Mutational trials of a minibinder against an Amycolatopsis DUF3558 protein

A phenylalanine on a loop stands out at the binding site of the target, a DUF3558 domain-containing protein from Amycolatopsis. Much of the remaining site consists of strands rich in serine, alanine, glycine and valine. The binder has 69 residues and meets this surface with its own strands and loops. All structures and binding effects are computed, so experiments might show something different.

Target: MRLSYSHRAILVTVIAAGVLGGCSDTQAGTPRATGISATTPPSSSSSPPDVFNGMNACDVLNQLLASQSFEPGKNISQRNECVASKIRYGSASIALDPAQGLAEFRKTDPNASELTINGRPALEAVESFGGCAIALEVSSTARAVAGIALEDPRNDSCPDSRRLAEKLEPLLPKVQ

Starting binder: VEELVREVEESLEEQGVEAETEAEEKEGYVTIYVSSNKEGVEFPALHNRYPMTVYFSADGNFQVLRIKV

In silico complex, binder last:
């Protein structure tokens, strides 16, 4: 049972919040909107800030792709990442990884080449699916990955990926 | 839309891939988003049955399937 639906019924009928005129015991001593308070998000959302400190991958990607006819960027994962597509061209993406640096990237892509983007250390890897990933160092344990996957995988996407990385790099924290 | 999502999810399970999916239907096509623990996941059975285009993230863990219906 590893399959899960992304669709959830909107079961929240918060209308009950309006009934609390202390006119009756709905249950033994109705603590007014106490049940409503149970909808308060858990405190776990207060985890320590990561190196990206509230930087959102889709906000950044949409900014970098403005006026280029890409569809709005989309993320469905818990990772700080985003993909935007453009019909008949391909896709552009950014992933802001606060827990894995360039060393981890090289383990995943052992054929990655070293380079610099605006003087920042980086790795470039050509992917079998036709994309080109540029991993930019943020710290020994954090990276930003940017790149282009062209609709036609026979075309070289690395020039476009480097241009995207050059635009992203100034928005990143200084190398820690 | 539900049929296509089921086929994608069954294929992911057969390949042993952990993934999240989300689908949108727009006039003329269905878009399925897949965020997976593996790079470059393919869906050859769907590709054989439907005109579709695939857009990958740079690391290949996130993809957008655009399927013409």

Each trial mutates the running best, initially the starting binder, and is compared with it. Mutations carry forward only where stated.

Trial 1 combines E9S and F62A. Binder Glu9, on a helix, has no lasting target contact, while Phe62, on the fourth strand, rests against target Asn75, Ile76 and Val83. The variant is predicted to bind worse. Ala62 only grazes Ile76 and the binder sits differently, probably because a methyl group cannot fill the ring's place.

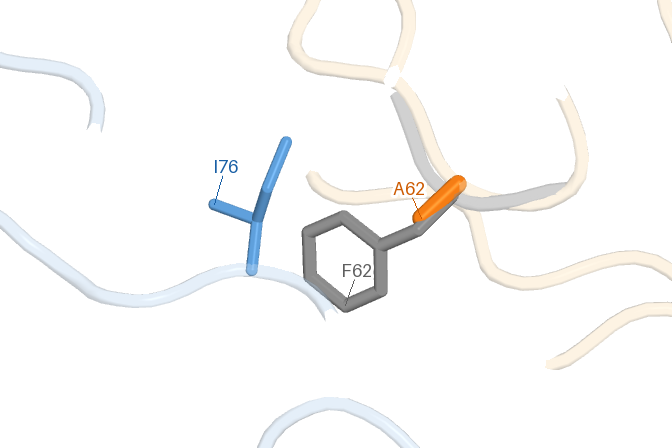
F62A beside target Ile76, with the old side chain gray, the new one orange and target residues blue. The close-ups each come from a single predicted structure, whose polar contacts are dashed; the text counts only contacts that most of the models share.

Trial 2 pairs Y55H with F62Q, replacing the same phenylalanine and a third-strand tyrosine that lies on target Ser85, Gly90 and Ser91. Predicted binding is worse. In a shifted pose, His55 hydrogen-bonds to target Ser91, and Gln62 to the backbone of Lys74 and Ile76. These polar bonds seem not to repay the lost packing.

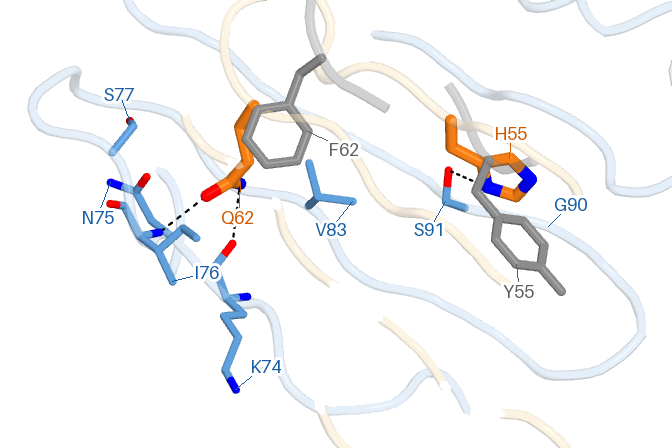
Y55H and F62Q near target Lys74, Ile76 and Ser91.

Trial 3 makes E9Q, Y55Q and D59P. Besides Glu9 and Tyr55, it alters binder Asp59, a loop residue near the like-charged target Glu81. This design is predicted to bind worse. Gln55 hydrogen-bonds to target Ser93 and the Ala149 backbone, but Pro59 makes little contact. The binder moves and loses its backbone bonds to Ser91 and Ser93, which may outweigh any relief of repulsion.

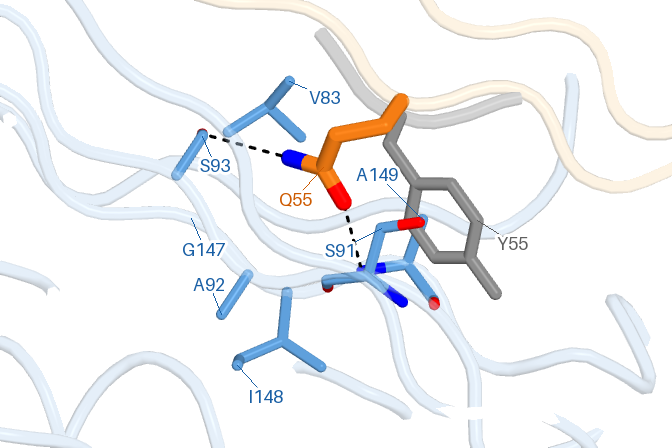
Y55Q among target Ser91, Ser93 and Ala149.

Trial 4 introduces S35A, F56H and N61L. Binder Ser35 touches target Ile76 and hydrogen-bonds to Arg79, which Asn61 only brushes. Binder Phe56 leans on the target's loop phenylalanine, Phe129, and bonds through its backbone to Ser91. The variant is predicted to bind better and becomes the running best. Ala35 still touches Ile76, His56 keeps both its partners, and Leu61 lies against Arg79, which now bonds to the backbone of binder Ser36 and Leu61. A closer fit around this arginine may explain the gain, though no mutation is tested alone.

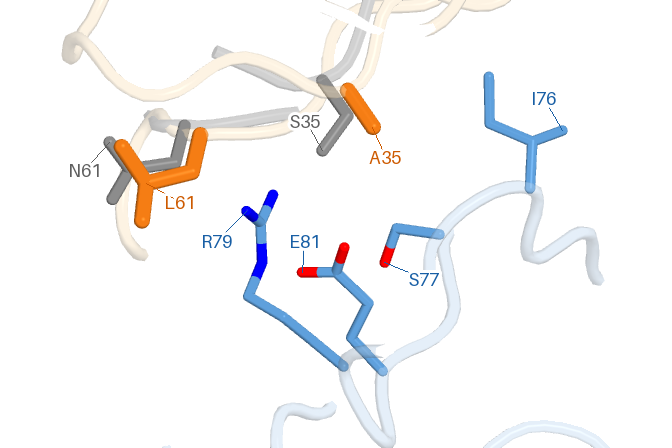
S35A and N61L beside target Ile76 and Arg79.

Trial 5 tests Y55K with the reversion H56F. Binder Tyr55 by now also touches and hydrogen-bonds to target Glu151, while His56 rests on target Phe129. The pair worsens predicted binding. Lys55 forms a salt bridge with target Glu127, but the pose shifts and Phe56 keeps only faint contacts. The new charge pair apparently cannot make up for the displacement.

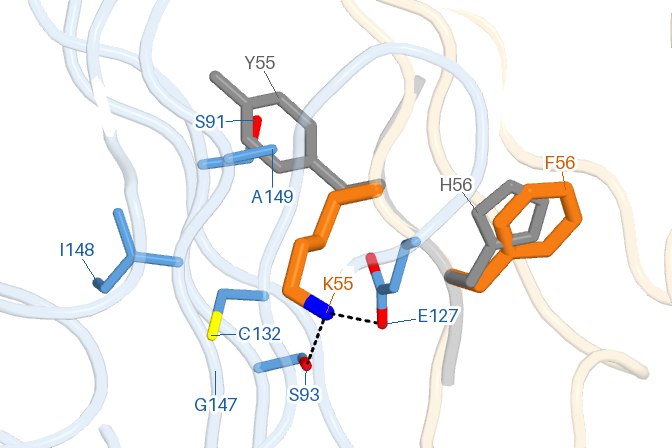
Y55K and H56F near target Ser91, Ser93 and Glu127.

Trial 6 applies V1M at the binder's N-terminus, where the valine grazes target Tyr5. The result is predicted to bind better, and Met1 carries forward. It has no persistent target contact, so the contacts do not explain the gain.

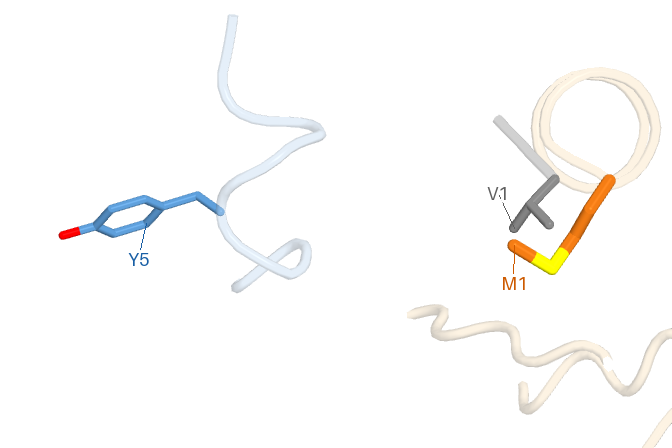
V1M with target Tyr5.

Trial 7 brings together S57N, D59N and F62Y. Binder Ser57 makes only light contacts, Asp59 sits near target Glu81, and Phe62 now covers target Lys74, Asn75, Glu81 and Val83. Binding is predicted to be worse. Asn57 hydrogen-bonds to target Glu81, Asn59 to Asp97 and Arg143, and Tyr62 to the backbone of Lys74 and Ile76. Satisfying these polar groups may pull the binder out of place, since it shifts and His56 loses its backbone bond.

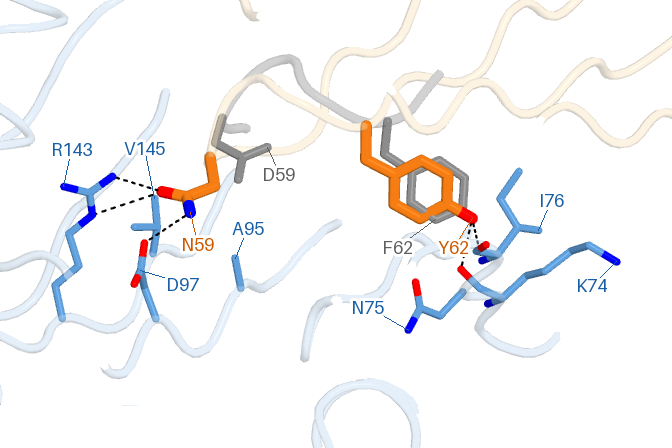
F62Y and D59N near target Lys74, Ile76, Asp97 and Arg143.

Trial 8 makes Y55I alone, replacing the ring that spans target Ser85, Gly90 and Ser91 and bonds to Glu151. The mutant is predicted to bind far worse. Ile55 reaches only Ser91, and binder His56 and Ala58 also lose contacts. Hydrophobicity appears insufficient here, as a flat ring probably fits over these small residues better than a branched chain.

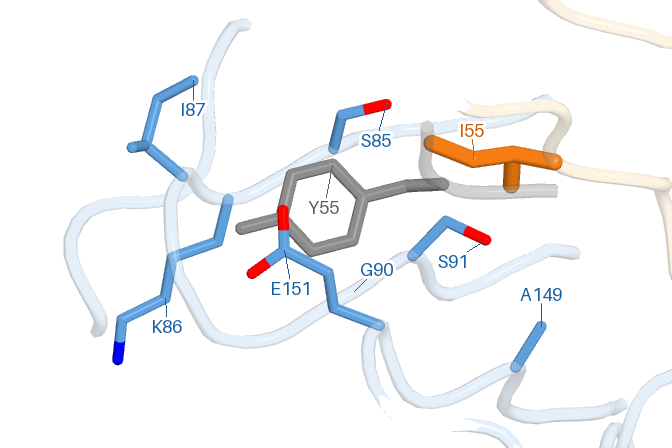
Y55I facing target Ser85, Gly90, Ser91 and Glu151.

Trial 9 combines Y29W, V34W and G60L. Binder Tyr29 contacts target Ile87, while Val34 and Gly60 skim target Ile76 and Phe129, respectively. Predicted binding is far worse, and the binder cannot be placed reliably. The added bulk might disturb the fold or the interface, but there are no dependable contacts to judge from.

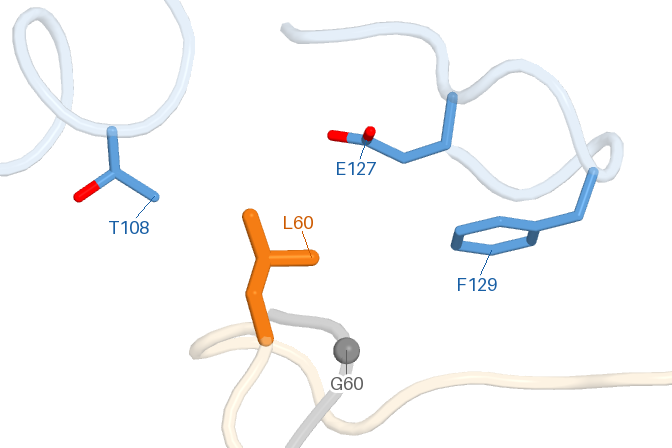
G60L with target Thr108, Glu127 and Phe129.

In trial 10, E22M replaces a first-strand glutamate that forms a salt bridge with target Lys74 and touches Ile76. Predicted binding is essentially unchanged, and the running best stays. Met22 lies against target Tyr5, Lys74 and Ile76, while binder Glu24 takes over the salt bridge, which plausibly offsets the loss.

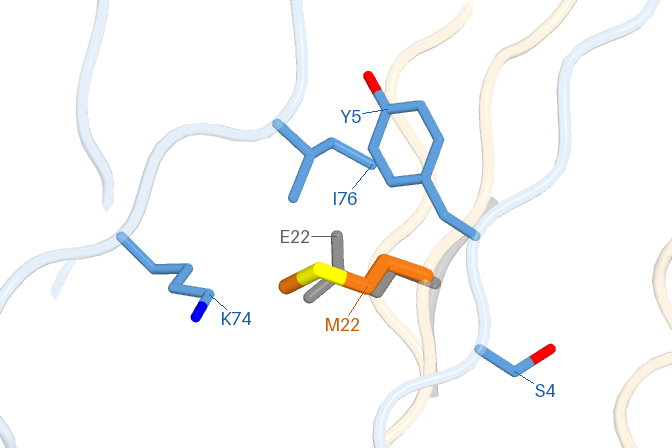
E22M beside target Tyr5, Lys74 and Ile76.

Trial 11 places N37D in a binder loop, where the asparagine has no regular partner on the target. The variant is predicted to bind about as well and is not kept. Asp37 also lacks a partner, so its charge probably matters little.

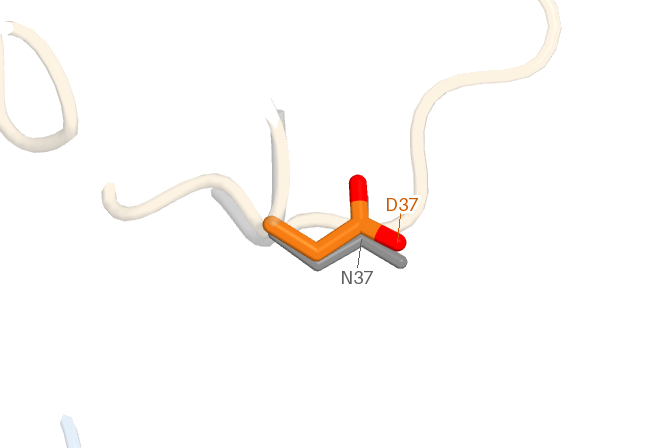
N37D, with no target residue near enough to show.

Trial 12 tests E9H, E20L and Y55V. Binder Glu9 is free of the target, Glu20 brushes target Ile76 and Ser77, and Tyr55 covers the patch around target Gly90. The design is predicted to bind far worse. His9 stays free, Leu20 meets target Val14, and Val55 settles on target Val83, Ser91 and Ala149 as the binder shifts and loses backbone bonds. Given trial 8, the branched residue at position 55 could be reason enough.

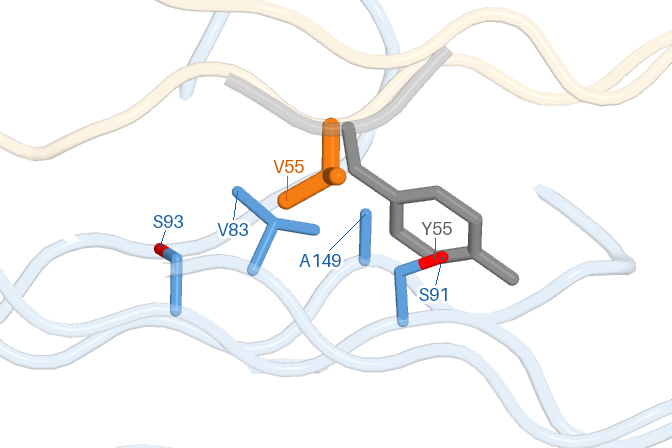
Y55V among target Val83, Ser91 and Ala149.

Trial 13 pairs H56M and V64L, at binder positions resting on target Phe129 and Val83, respectively. Together they make predicted binding far worse. Both new side chains keep those partners, although Met56 lacks the backbone bond to target Ser91. The longer chains may fit poorly, but the contacts hardly account for so large a drop.

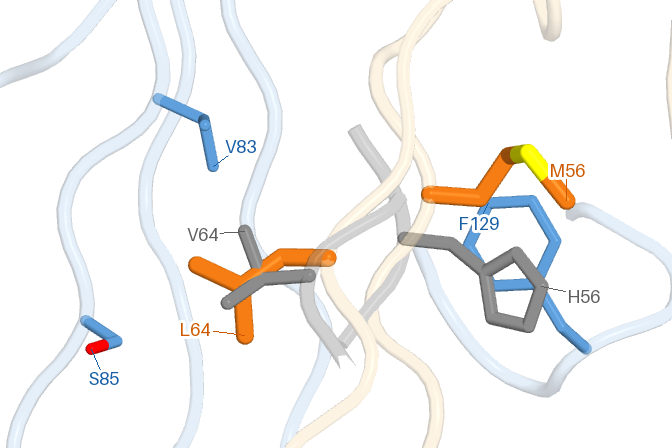
H56M and V64L near target Val83 and Phe129.

Trial 14 introduces Y29V, Y55Q and D59I, replacing the tyrosines on target Ile87 and the Gly90 patch, and the aspartate near target Glu81. This combination is predicted to bind far worse. Val29 scarcely reaches Ile87, Ile59 meets the charged target Asp97, and Gln55 hydrogen-bonds to target Ser91, Ser93 and Ala149 in a shifted pose. Again, polar bonds seem a poor substitute for the ring.

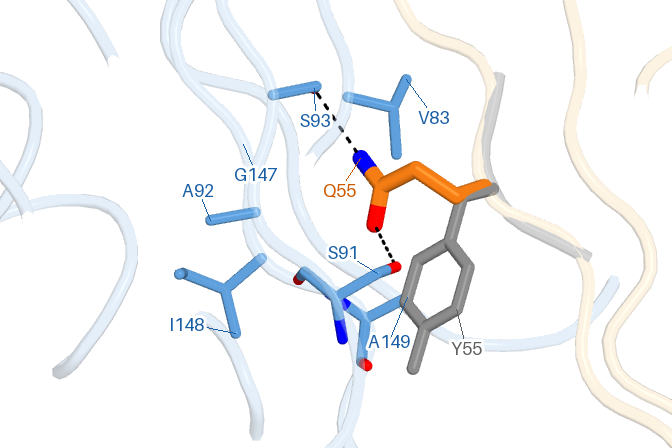
Y55Q beside target Val83, Ser91, Ser93 and Ala149.

Trial 15 makes E20D, A58S and F62R. Along with the lightly engaged Glu20 and the well-packed Phe62, it changes binder Ala58, which nestles against target Ala133 and Gly147 and bonds through its backbone to Ser93. Predicted binding is worse. The binder adopts another pose, with Asp20 free, Ser58 bonded to target Arg79 and Glu81, and Arg62 on target Ile76 and Ser77. Polar side chains probably suit neither of the spots that Ala58 and Phe62 occupied.

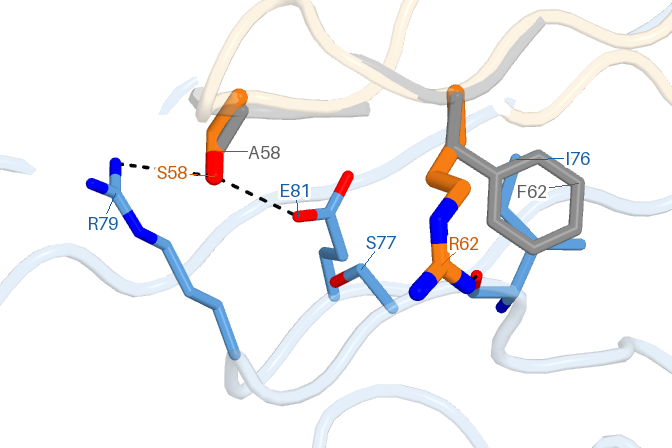
A58S and F62R near target Ile76, Ser77, Arg79 and Glu81.

Trial 16 combines E20F, S57E and F62Y. Binder Glu20 and Ser57 touch the target only lightly, whereas Phe62 lies on the surface around target Val83. The variant is predicted to bind far worse. Phe20 grazes target Ile76, Tyr62 again bonds to the target backbone in a shifted pose, and Glu57 presses against target Glu81. Repulsion between these carboxylates is a likely contributor.

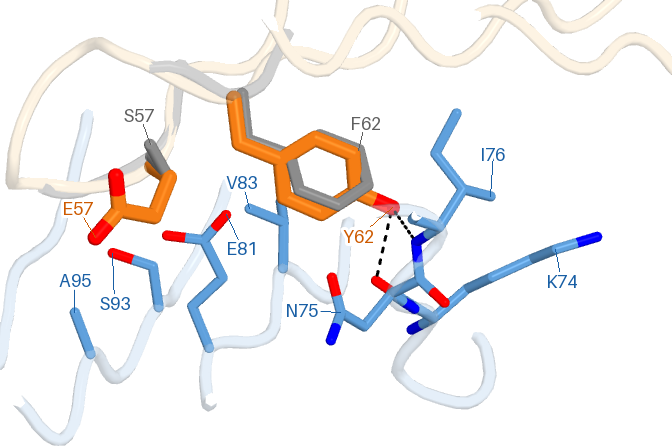
F62Y and S57E beside target Lys74, Ile76 and Glu81.

Trial 17 pairs V34F with F62L. Binder Val34 skims target Ile76, and Phe62 contacts target Lys74, Asn75, Glu81 and Val83. The design is predicted to bind better and becomes the running best. Phe34 remains marginal, while Leu62 fits against target Asn75, Ile76, Glu81, Cys82 and Val83. The pose shifts, bringing binder Lys26 and Glu27 onto target Ile87, and Glu27 into a salt bridge with target Arg88. Leucine may allow this reseating while staying nonpolar, but its effect cannot be separated from that of Phe34.

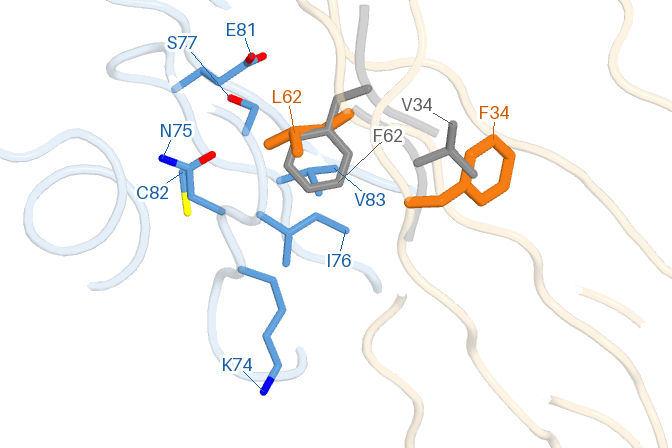
F62L and V34F among target Asn75, Ile76, Cys82 and Val83.

The overall best carries V1M, V34F, S35A, F56H, N61L and F62L. It is predicted to bind far better than the starting binder, through a confidently modelled interface.

Final binder: MEELVREVEESLEEQGVEAETEAEEKEGYVTIYFASNKEGVEFPALHNRYPMTVYHSADGLLQVLRIKV

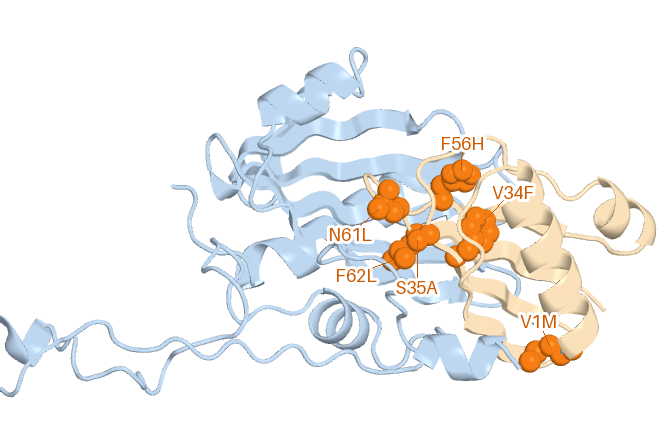
The final complex, with the target pale blue, the binder pale orange and side chains that differ from the start as orange spheres.

The predictions favor tyrosine at binder position 55, over target Gly90 and Ser91, and a sizeable nonpolar residue such as leucine at 62, against target Ile76 and Val83. The evidence is firmer for position 55, where one mutation is tested alone. The favored design also keeps a small Ala58 by target Ala133 with its backbone bonded to Ser93, and places His56 on target Phe129, Leu61 on Arg79 and Val64 on Val83. Binder positions 22 and 37 tolerate the mutations tried. The predictions argue against replacing Tyr55, against tiny or polar residues at 62 and, more tentatively, against an acid at 57 or several bulky additions at once. Extra side-chain hydrogen bonds are not expected to help when they cost this packing.